The target was the co-chaperone DjlA N-terminal domain-containing protein.

Target sequence: MSSGLLTISITIMTYNGKELAALIKLGIAMAQADGHVDKIEQIAIASELKNFGVNDANAPSLLAAAAIMNVSDAFGTVTAMDDEQKKYACGYLAAIMVADGEIADSEVKLWQLVCTLGSFPTMNISEALTFWTNH

Starting minibinder: SEEDEKEVKEEEREGKKGIKKLIKRLEKKIKEAGDEDTKKLLKEIKKFLKRIQSMMKEEPEIFKWALLAFKAANL

The predicted pose of the binder on its target:
């Protein structure tokens, strides 16, 4: 098998398996940024897998792919996405950031950095969350 | 697998308890917010937390996936 991930047979928001793994990796990386794991953030990431159309048949392999992908590979993958995919990804990461019910300046700075490194469209948190909830 | 099932049930219990607490805290912050921009943002966050709460009720397999994601990140 060459460098690609197994094709996921579900159709969601035009993300392929590699793109989904990258979104999971970045979501986990953001959730862990303060060195503290929040149960709600873990559940929020898992909840988004349902929104992406993931099921019990493909979730383990997708999560395993995300585990071995490093953050640099994840940024390379999301940078290559189209604008609509990037807007949703921006909102997804904002949702993970706010999952604990708080908005700290350090979390906003991290989210802005991740969005910059991923070449995401410029949006504030409210715009990103609104876009995400409408899709 | 018996230990795994116990972990999943504990994750479910803690998740449901935790999100209920967060929503209540957020409702208080919304009432106390001094400007409309802050109030709007807090309402969007509450809407998101309500969606997660609904997913916890309707799609309990997410707790298995949450535990898998967390273990993979720590290994």
């Amino acid at each position: 098998m060459s460098s690609g991930l197994l094709t996921i047979s579900i159709t969601i928001m035009t993300y392929n398996g590699k793109e989904l793994a990258a979104l999971i990796k970045l979501g986990i990386a953001m959730a862990q940024a303060d060195g503290h794991v929040d149960k709600i953030e873990q559940i929020a990431i898992a909840s988004e897998l349902k929104n992406f159309g993931v099921n019990d048949a493909n979730a383990p392999s997708l999560l395993a792919a995300a585990a071995i992908m490093n953050v640099s590979d994840a940024f390379g993958t999301v940078t290559a996405m189209d604008d609509e995919q990037k807007k949703y990804a921006c909102g997804y990461l904002a949702a993970i950031m706010v999952a604990d019910g708080e908005i700290a300046d350090s979390e906003v700075k991290l989210w802005q950095l991740v969005c910059t490194l991923g070449s995401f469209p410029t949006m504030n948190i409210s715009e990103a969350l609104t876009f995400w909830t409408n899709h | 697998s018996e230990e795994d099932e116990k972990e999943v049930k504990e994750e479910e219990r803690e998740g449901k308890k935790g999100i209920k607490k967060l929503i209540k805290r957020l409702e208080k912050k919304i009432k106390e917010a001094g400007d409309e921009d802050t109030k709007k943002l807090l309402k969007e966050i509450k809407k998101f937390l309500k969606r997660i709460q609904s997913m916890m009720k309707e799609e309990p397999e997410i707790f298995k996936w949450a535990l898998l994601a967390f273990k993979a990140a720590n290994l």

All structures and outcomes here were computed, with predictions rather than experiments deciding each comparison.

The first edit, E61G, removed a glutamate in the binder's third helix that lay against target Lys50 and formed a salt bridge with it. The variant came out behind the starting design in the prediction. It could not be placed reliably on the target, so the cause was uncertain, though glycine both gives up the charge pair and tends to destabilize helices.

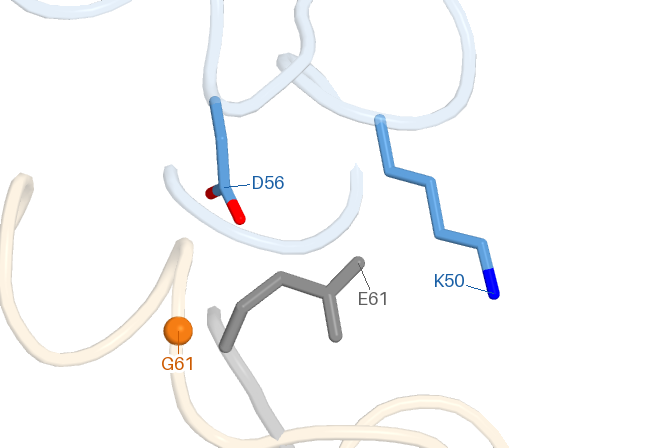
E61G near target Lys50 and Asp56, with the old side chain gray, the new one orange and target residues blue. In every panel, a dashed line is a polar contact in that particular model; only those that persist from model to model count as bonds in the text.

F70L, also in helix 3, replaced a phenylalanine that rested on target Gln42. Predicted binding was about the same, and the starting design was retained. Leucine still reached Gln42, and binder Ala72 picked up target Ala67. The aromatic ring appeared dispensable.

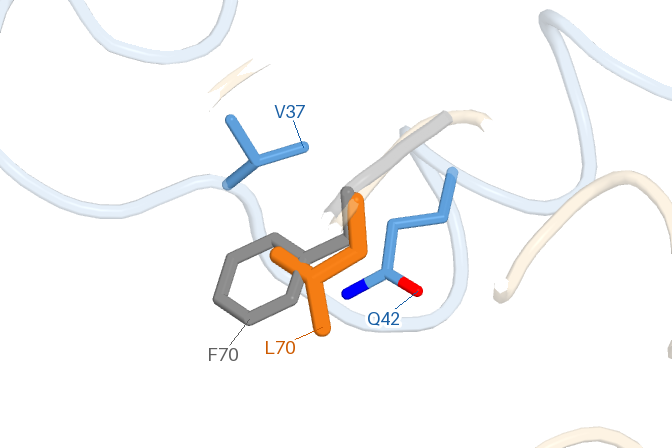
F70L with target Val37 and Gln42.

A69V enlarged a helix 3 alanine that only grazed target Ile28 and Leu63. The calculation strongly favored this variant, which became the best design so far. Valine packed against target Ile28, Gln42 and Ile45, while binder Ala72 met target Ala67. The two added methyl groups probably filled a largely hydrophobic hollow that alanine had left open.

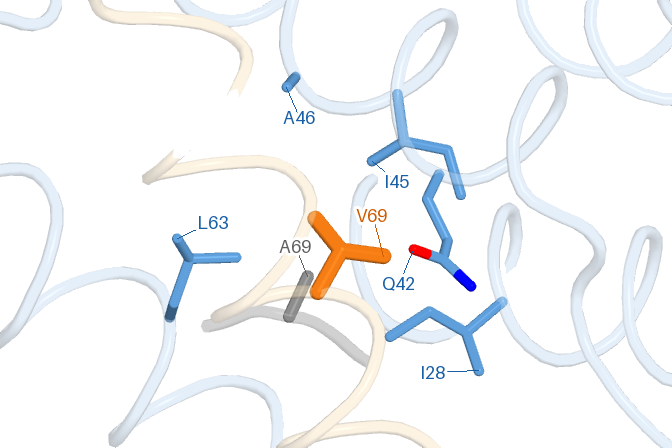
A69V among target Ile28, Gln42, Ile45, Ala46 and Leu63.

With binder Val69 in place, F63Y added a hydroxyl to a helix 3 ring that touched target Ile43. The result was a poorer predicted binder and was dropped. Tyrosine kept that contact, although binder Leu41 lost target Ser126. The contacts offered no clear explanation; the hydroxyl may have been partly buried without a partner.

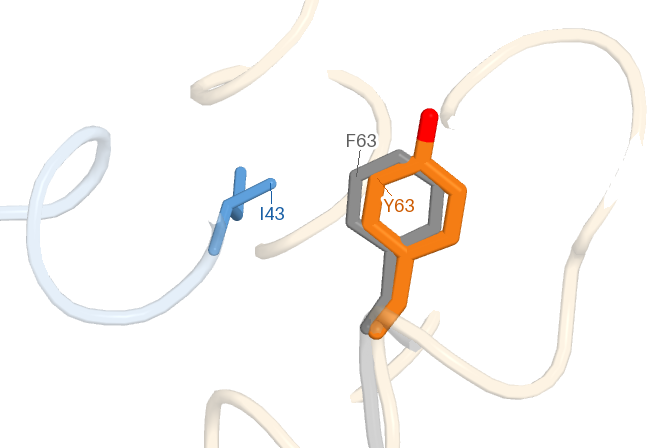
F63Y beside target Ile43.

A73Y changed an alanine near the end of helix 3 that touched target Gln32 and hydrogen-bonded to it through the binder backbone. The variant fell far behind in the prediction. Tyrosine reached target Ile28 and Ala67 and hydrogen-bonded to the backbone of target Ala66 and Ala67. However, binder Val69 traded target Ile28 and Ile45 for Leu63, and binder Ala72 lost target Ala67. The large ring apparently made its own contacts at the expense of more valuable packing nearby.

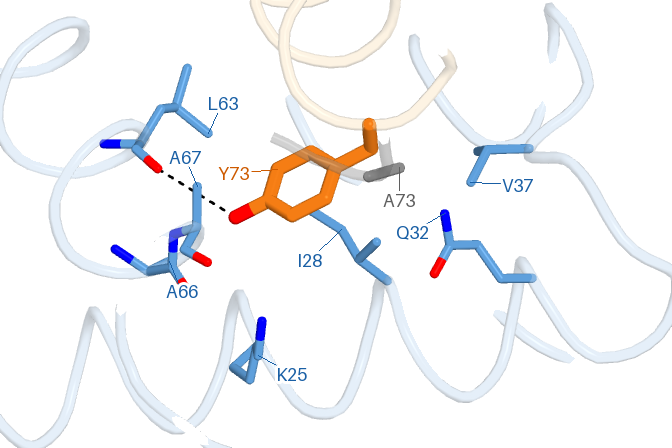
A73Y with target residues including Ile28, Gln32, Ala66 and Ala67.

A66G took away a helix 3 methyl group that sat against target Gln42 and Ile43. The edit was expected to hurt binding and was not kept. Glycine only brushed those residues and target Ala46, though binder Ile62 gained contact with target Ile43. Looser packing and a more flexible helix were both plausible costs.

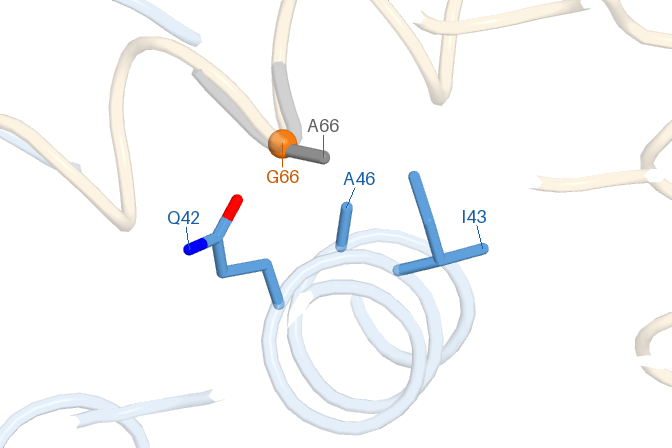
A66G opposite target Gln42, Ile43 and Ala46.

In helix 1, L22R replaced a leucine that touched target Ile40 and Asp100. It was predicted to boost binding and joined A69V in the best design so far. Arginine preserved both contacts, adding a salt bridge to target Asp38 and a hydrogen bond to the backbone of target Ala99. Its long stem likely stood in for leucine while its positive tip suited the acidic loops.

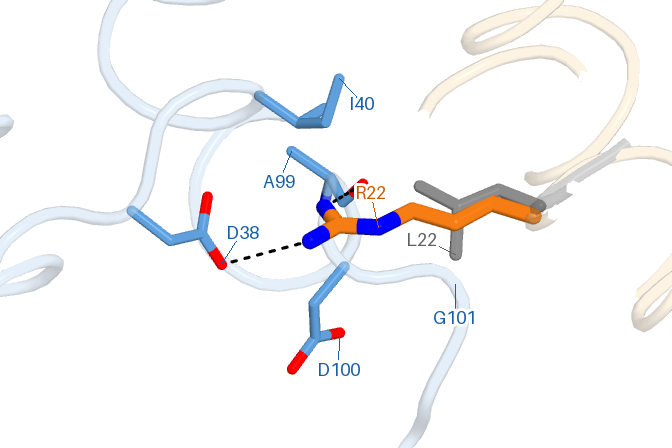
L22R with target Asp38, Ile40, Ala99 and Asp100.

R22E then reversed the charge of that arginine, which had engaged target Asp38, Ile40, Ala99 and Asp100. The calculation disfavored the variant, so arginine stayed. Glutamate retained only the Asp100 contact. A shorter, negative side chain was probably repelled by the aspartates, and it could not donate the hydrogen bond to the target backbone.

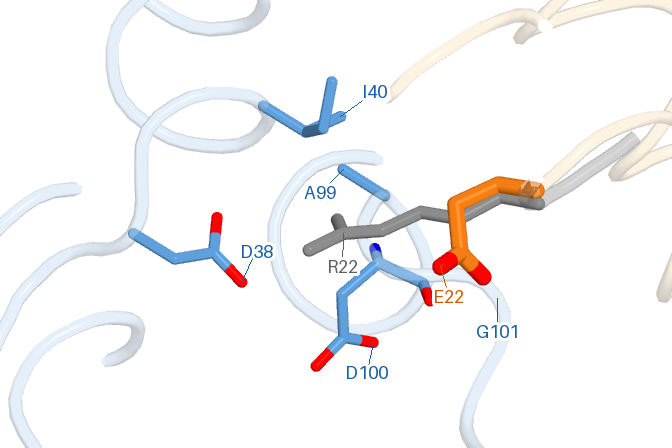
R22E with target Asp38, Ile40, Ala99 and Asp100.

M55E put an acid in helix 2 where methionine had leaned on target Ser47 and Lys50. This was predicted to diminish binding and was set aside. Glutamate hydrogen-bonded to Ser47 but lost Lys50 despite their opposite charges, while binder Ile62 gained target Ala46. The new hydrogen bond seemingly did not repay the loss of methionine's nonpolar packing.

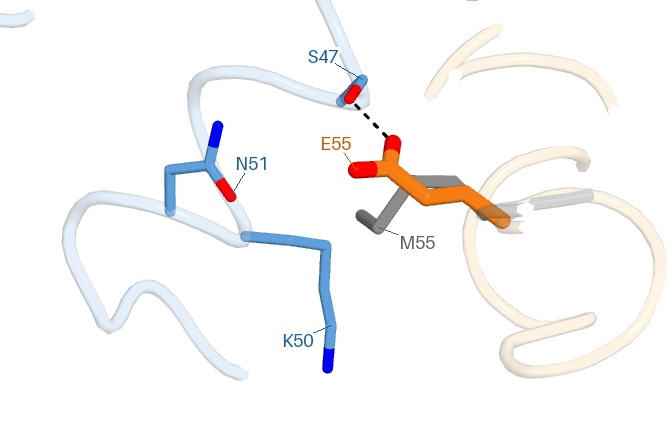
M55E near target Ser47, Lys50 and Asn51.

K64H replaced a helix 3 lysine that formed a salt bridge with target Asp56. The variant came out roughly level in the prediction, and lysine remained. Histidine made no lasting contact with the target, suggesting that this salt bridge contributed little, as is common for charge pairs exposed to water.

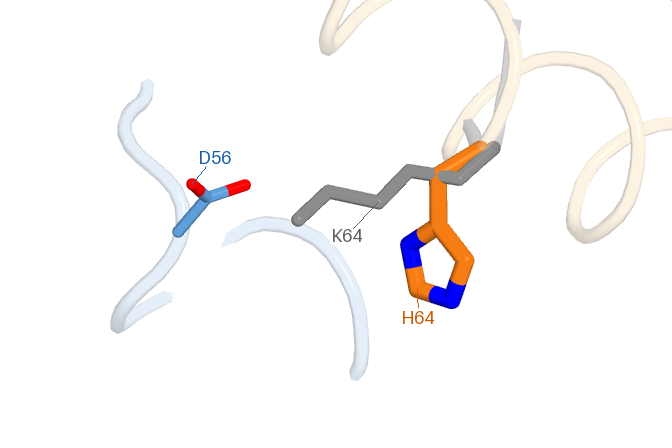
K64H beside target Asp56.

F70Y added a hydroxyl to the helix 3 phenylalanine lying on target Gln42. The calculation showed no real preference, so phenylalanine stayed. Tyrosine met the same residue, as leucine had, and its hydroxyl apparently added nothing useful.

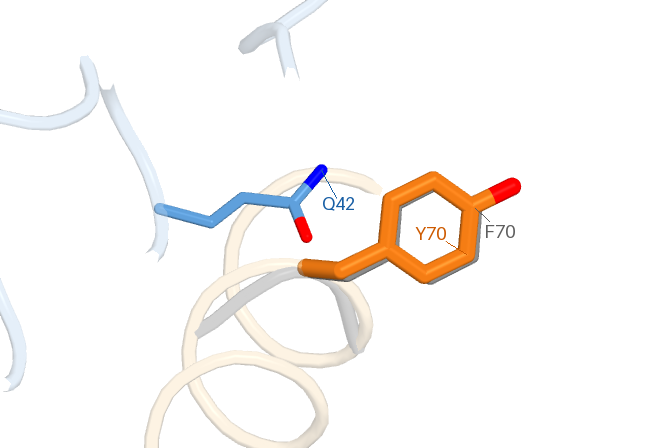
F70Y beside target Gln42.

R25K altered a helix 1 arginine that had paired with target Glu102 in the starting design but by now only skimmed target Asp100 and Glu102. Predicted binding hardly moved, and the edit was not adopted. Lysine found no steady partner, while binder Lys47 gained target Thr133. There was probably little left to lose at this position.

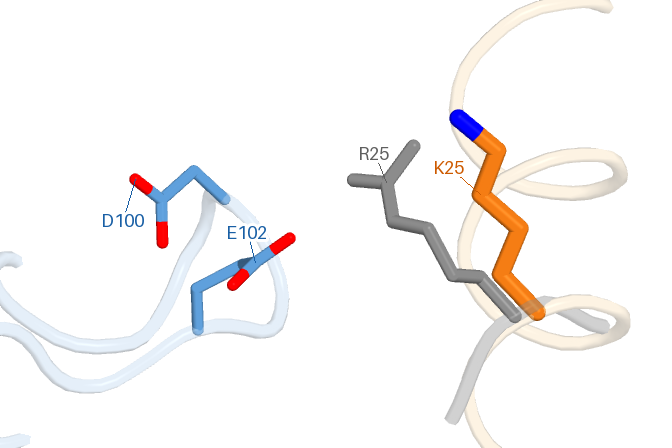
R25K near target Asp100 and Glu102.

W65N exchanged the helix 3 tryptophan for asparagine. The tryptophan had contacted target Leu49, Lys50, Val54, Asn55, Asp56 and Ala59, with a hydrogen bond to Asp56. The variant was a much poorer predicted binder, and no dependable arrangement of the complex emerged. A small polar side chain presumably could not cover the surface that the indole ring had occupied.

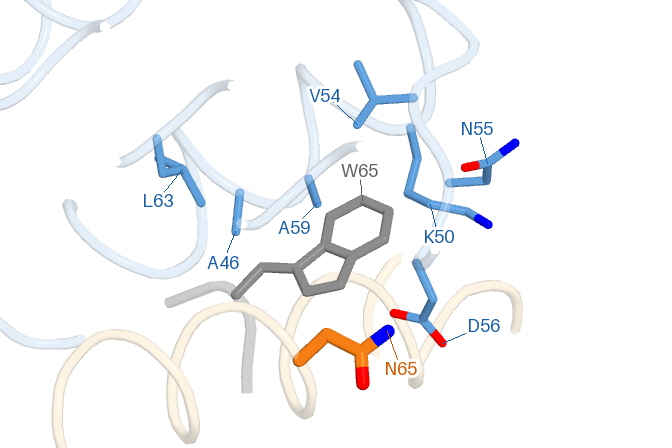
W65N laid onto the earlier design's pose, with target residues including Lys50, Val54, Asp56 and Ala59.

W65H put a smaller aromatic ring in place of the same tryptophan, whose contacts ran from target Leu49 to Ala59. It too was strongly disfavored by the calculation, and its placement on the target was again uncertain. Together, the two variants suggested that hydrogen-bonding ability, even on a ring, could not replace tryptophan's broad nonpolar face.

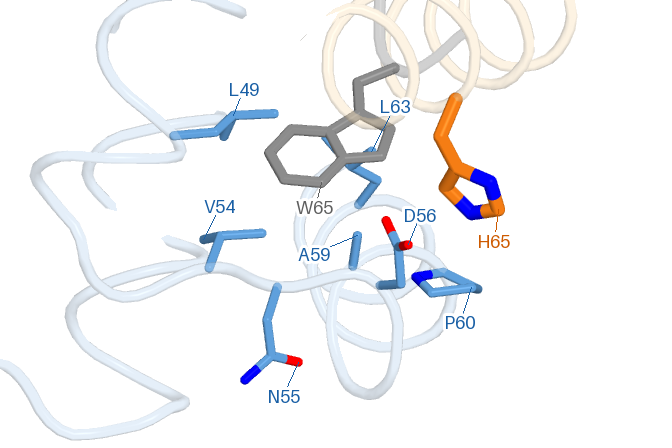
W65H with target residues including Leu49, Val54, Asp56 and Ala59.

E11I replaced a helix 1 glutamate that lay along target Lys39 and formed a salt bridge with it. The variant came out ahead in the prediction and became the best design so far, carrying A69V and L22R as well. Isoleucine still packed against Lys39 and also reached target Ile43. Covering that hydrophobic side chain and the lysine's carbon stem was likely worth more than the charge pair, especially as binder Glu14 also paired with Lys39.

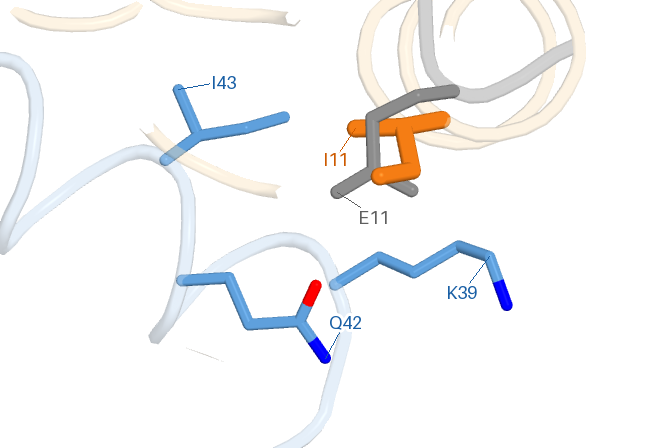
E11I with target Lys39, Gln42 and Ile43.

F70K introduced a positive charge where the helix 3 phenylalanine met target Gln42. It was expected neither to help nor to hurt and was left out. Lysine maintained the contact, just as leucine and tyrosine had, so a modest stretch of hydrocarbon seemed sufficient here.

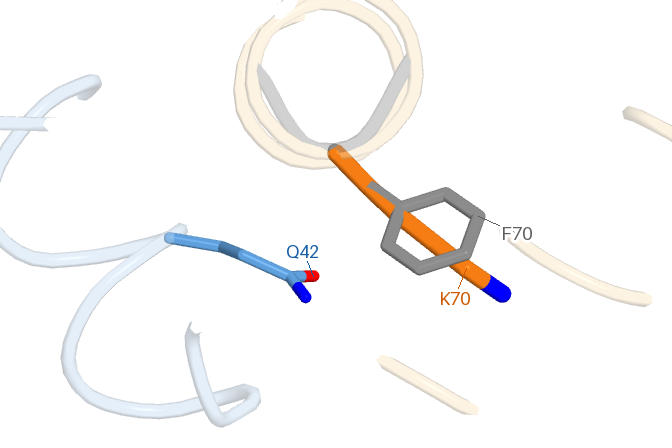
F70K beside target Gln42.

L75Q changed the binder's C-terminal leucine, a loop residue touching target Ala67. The prediction was essentially unchanged, and leucine was retained. Glutamine touched the same alanine, implying that this chain-end contact did not depend on a hydrophobic residue.

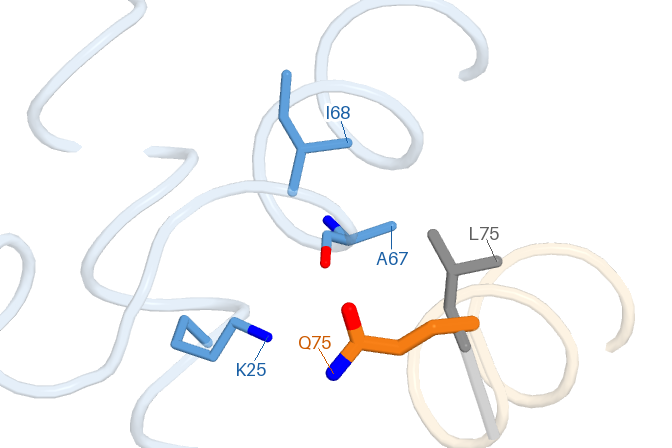
L75Q near target Lys25, Ala67 and Ile68.

E44L replaced a helix 2 glutamate that rested against target Leu129. The variant was a comparable predicted binder and was not carried forward. Leucine kept Leu129 and added target Ser126. The extra contact may have been too peripheral to matter.

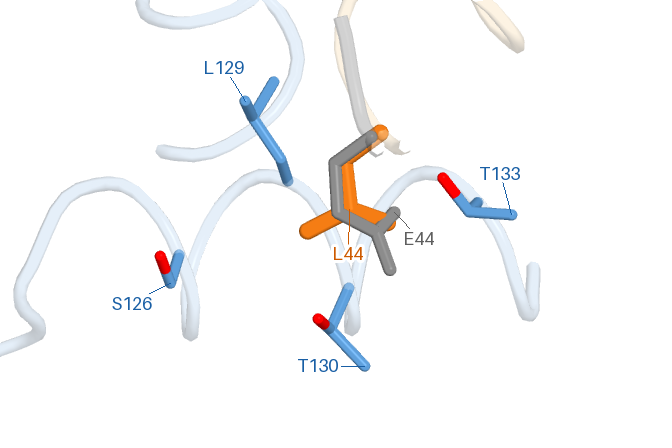
E44L with target Ser126, Leu129, Thr130 and Thr133.

I62Y placed an aromatic ring in helix 3 where isoleucine had packed against target Ile43 and Lys50. It was predicted to diminish binding sharply. Tyrosine touched target Ser47 and Lys50 but no longer Ile43. Binder Met55 also lost target Lys50, while binder Val69 gained target Ala46. The ring was probably too bulky for this site and disturbed the surrounding fit.

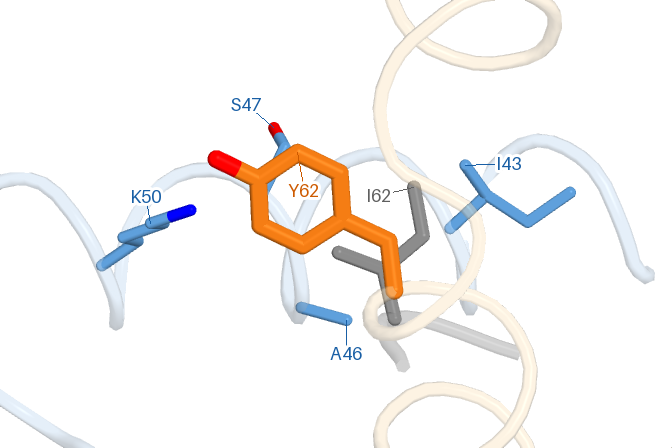
I62Y among target Ile43, Ala46, Ser47 and Lys50.

The best design overall combined E11I, L22R and A69V, and it came out far ahead of the starting design in the prediction, with a confidently modelled interface.

Final sequence: SEEDEKEVKEIEREGKKGIKKRIKRLEKKIKEAGDEDTKKLLKEIKKFLKRIQSMMKEEPEIFKWALLVFKAANL

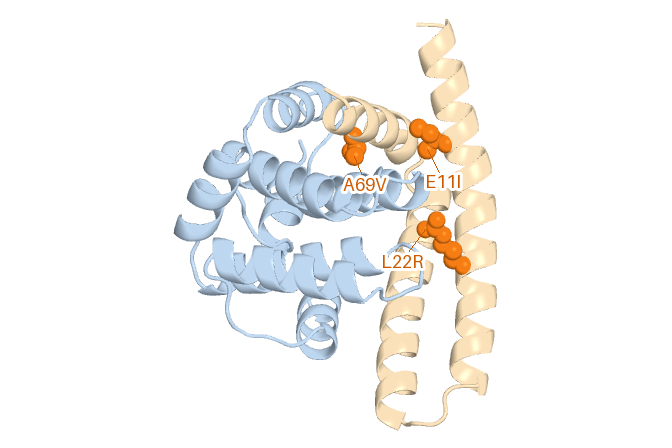
The whole final complex, with the target pale blue, the binder pale orange and the side chains changed by E11I, L22R and A69V as orange spheres.

Against this target, the predictions favored closely fitted nonpolar side chains along binder helix 3. These were tryptophan at position 65 against the target's Leu49 to Ala59 stretch, valine at 69 against target Ile28 and Ile45, and isoleucine at 62, phenylalanine at 63 and alanine at 66 around target Ile43, with a small residue at 73. Near target Lys50, they favored keeping binder Met55 and Glu61. In helix 1, they preferred isoleucine at 11, reaching target Ile43, and arginine at 22, facing target Asp38 and Asp100. Binder Ile45, Phe48 and Leu49 covered a further hydrophobic patch around target Val98, Ala99 and Trp132, although no variant tested them.

The predictions disfavored shrinking binder Trp65, crowding positions 62 or 73 with tyrosine, adding a hydroxyl at 63, placing glycine at 61 or 66, and putting glutamate at 22 or 55. Binder positions 25, 44, 64, 70 and 75 tolerated the edits tried without a predicted gain, making them the likeliest places to vary the sequence for other purposes.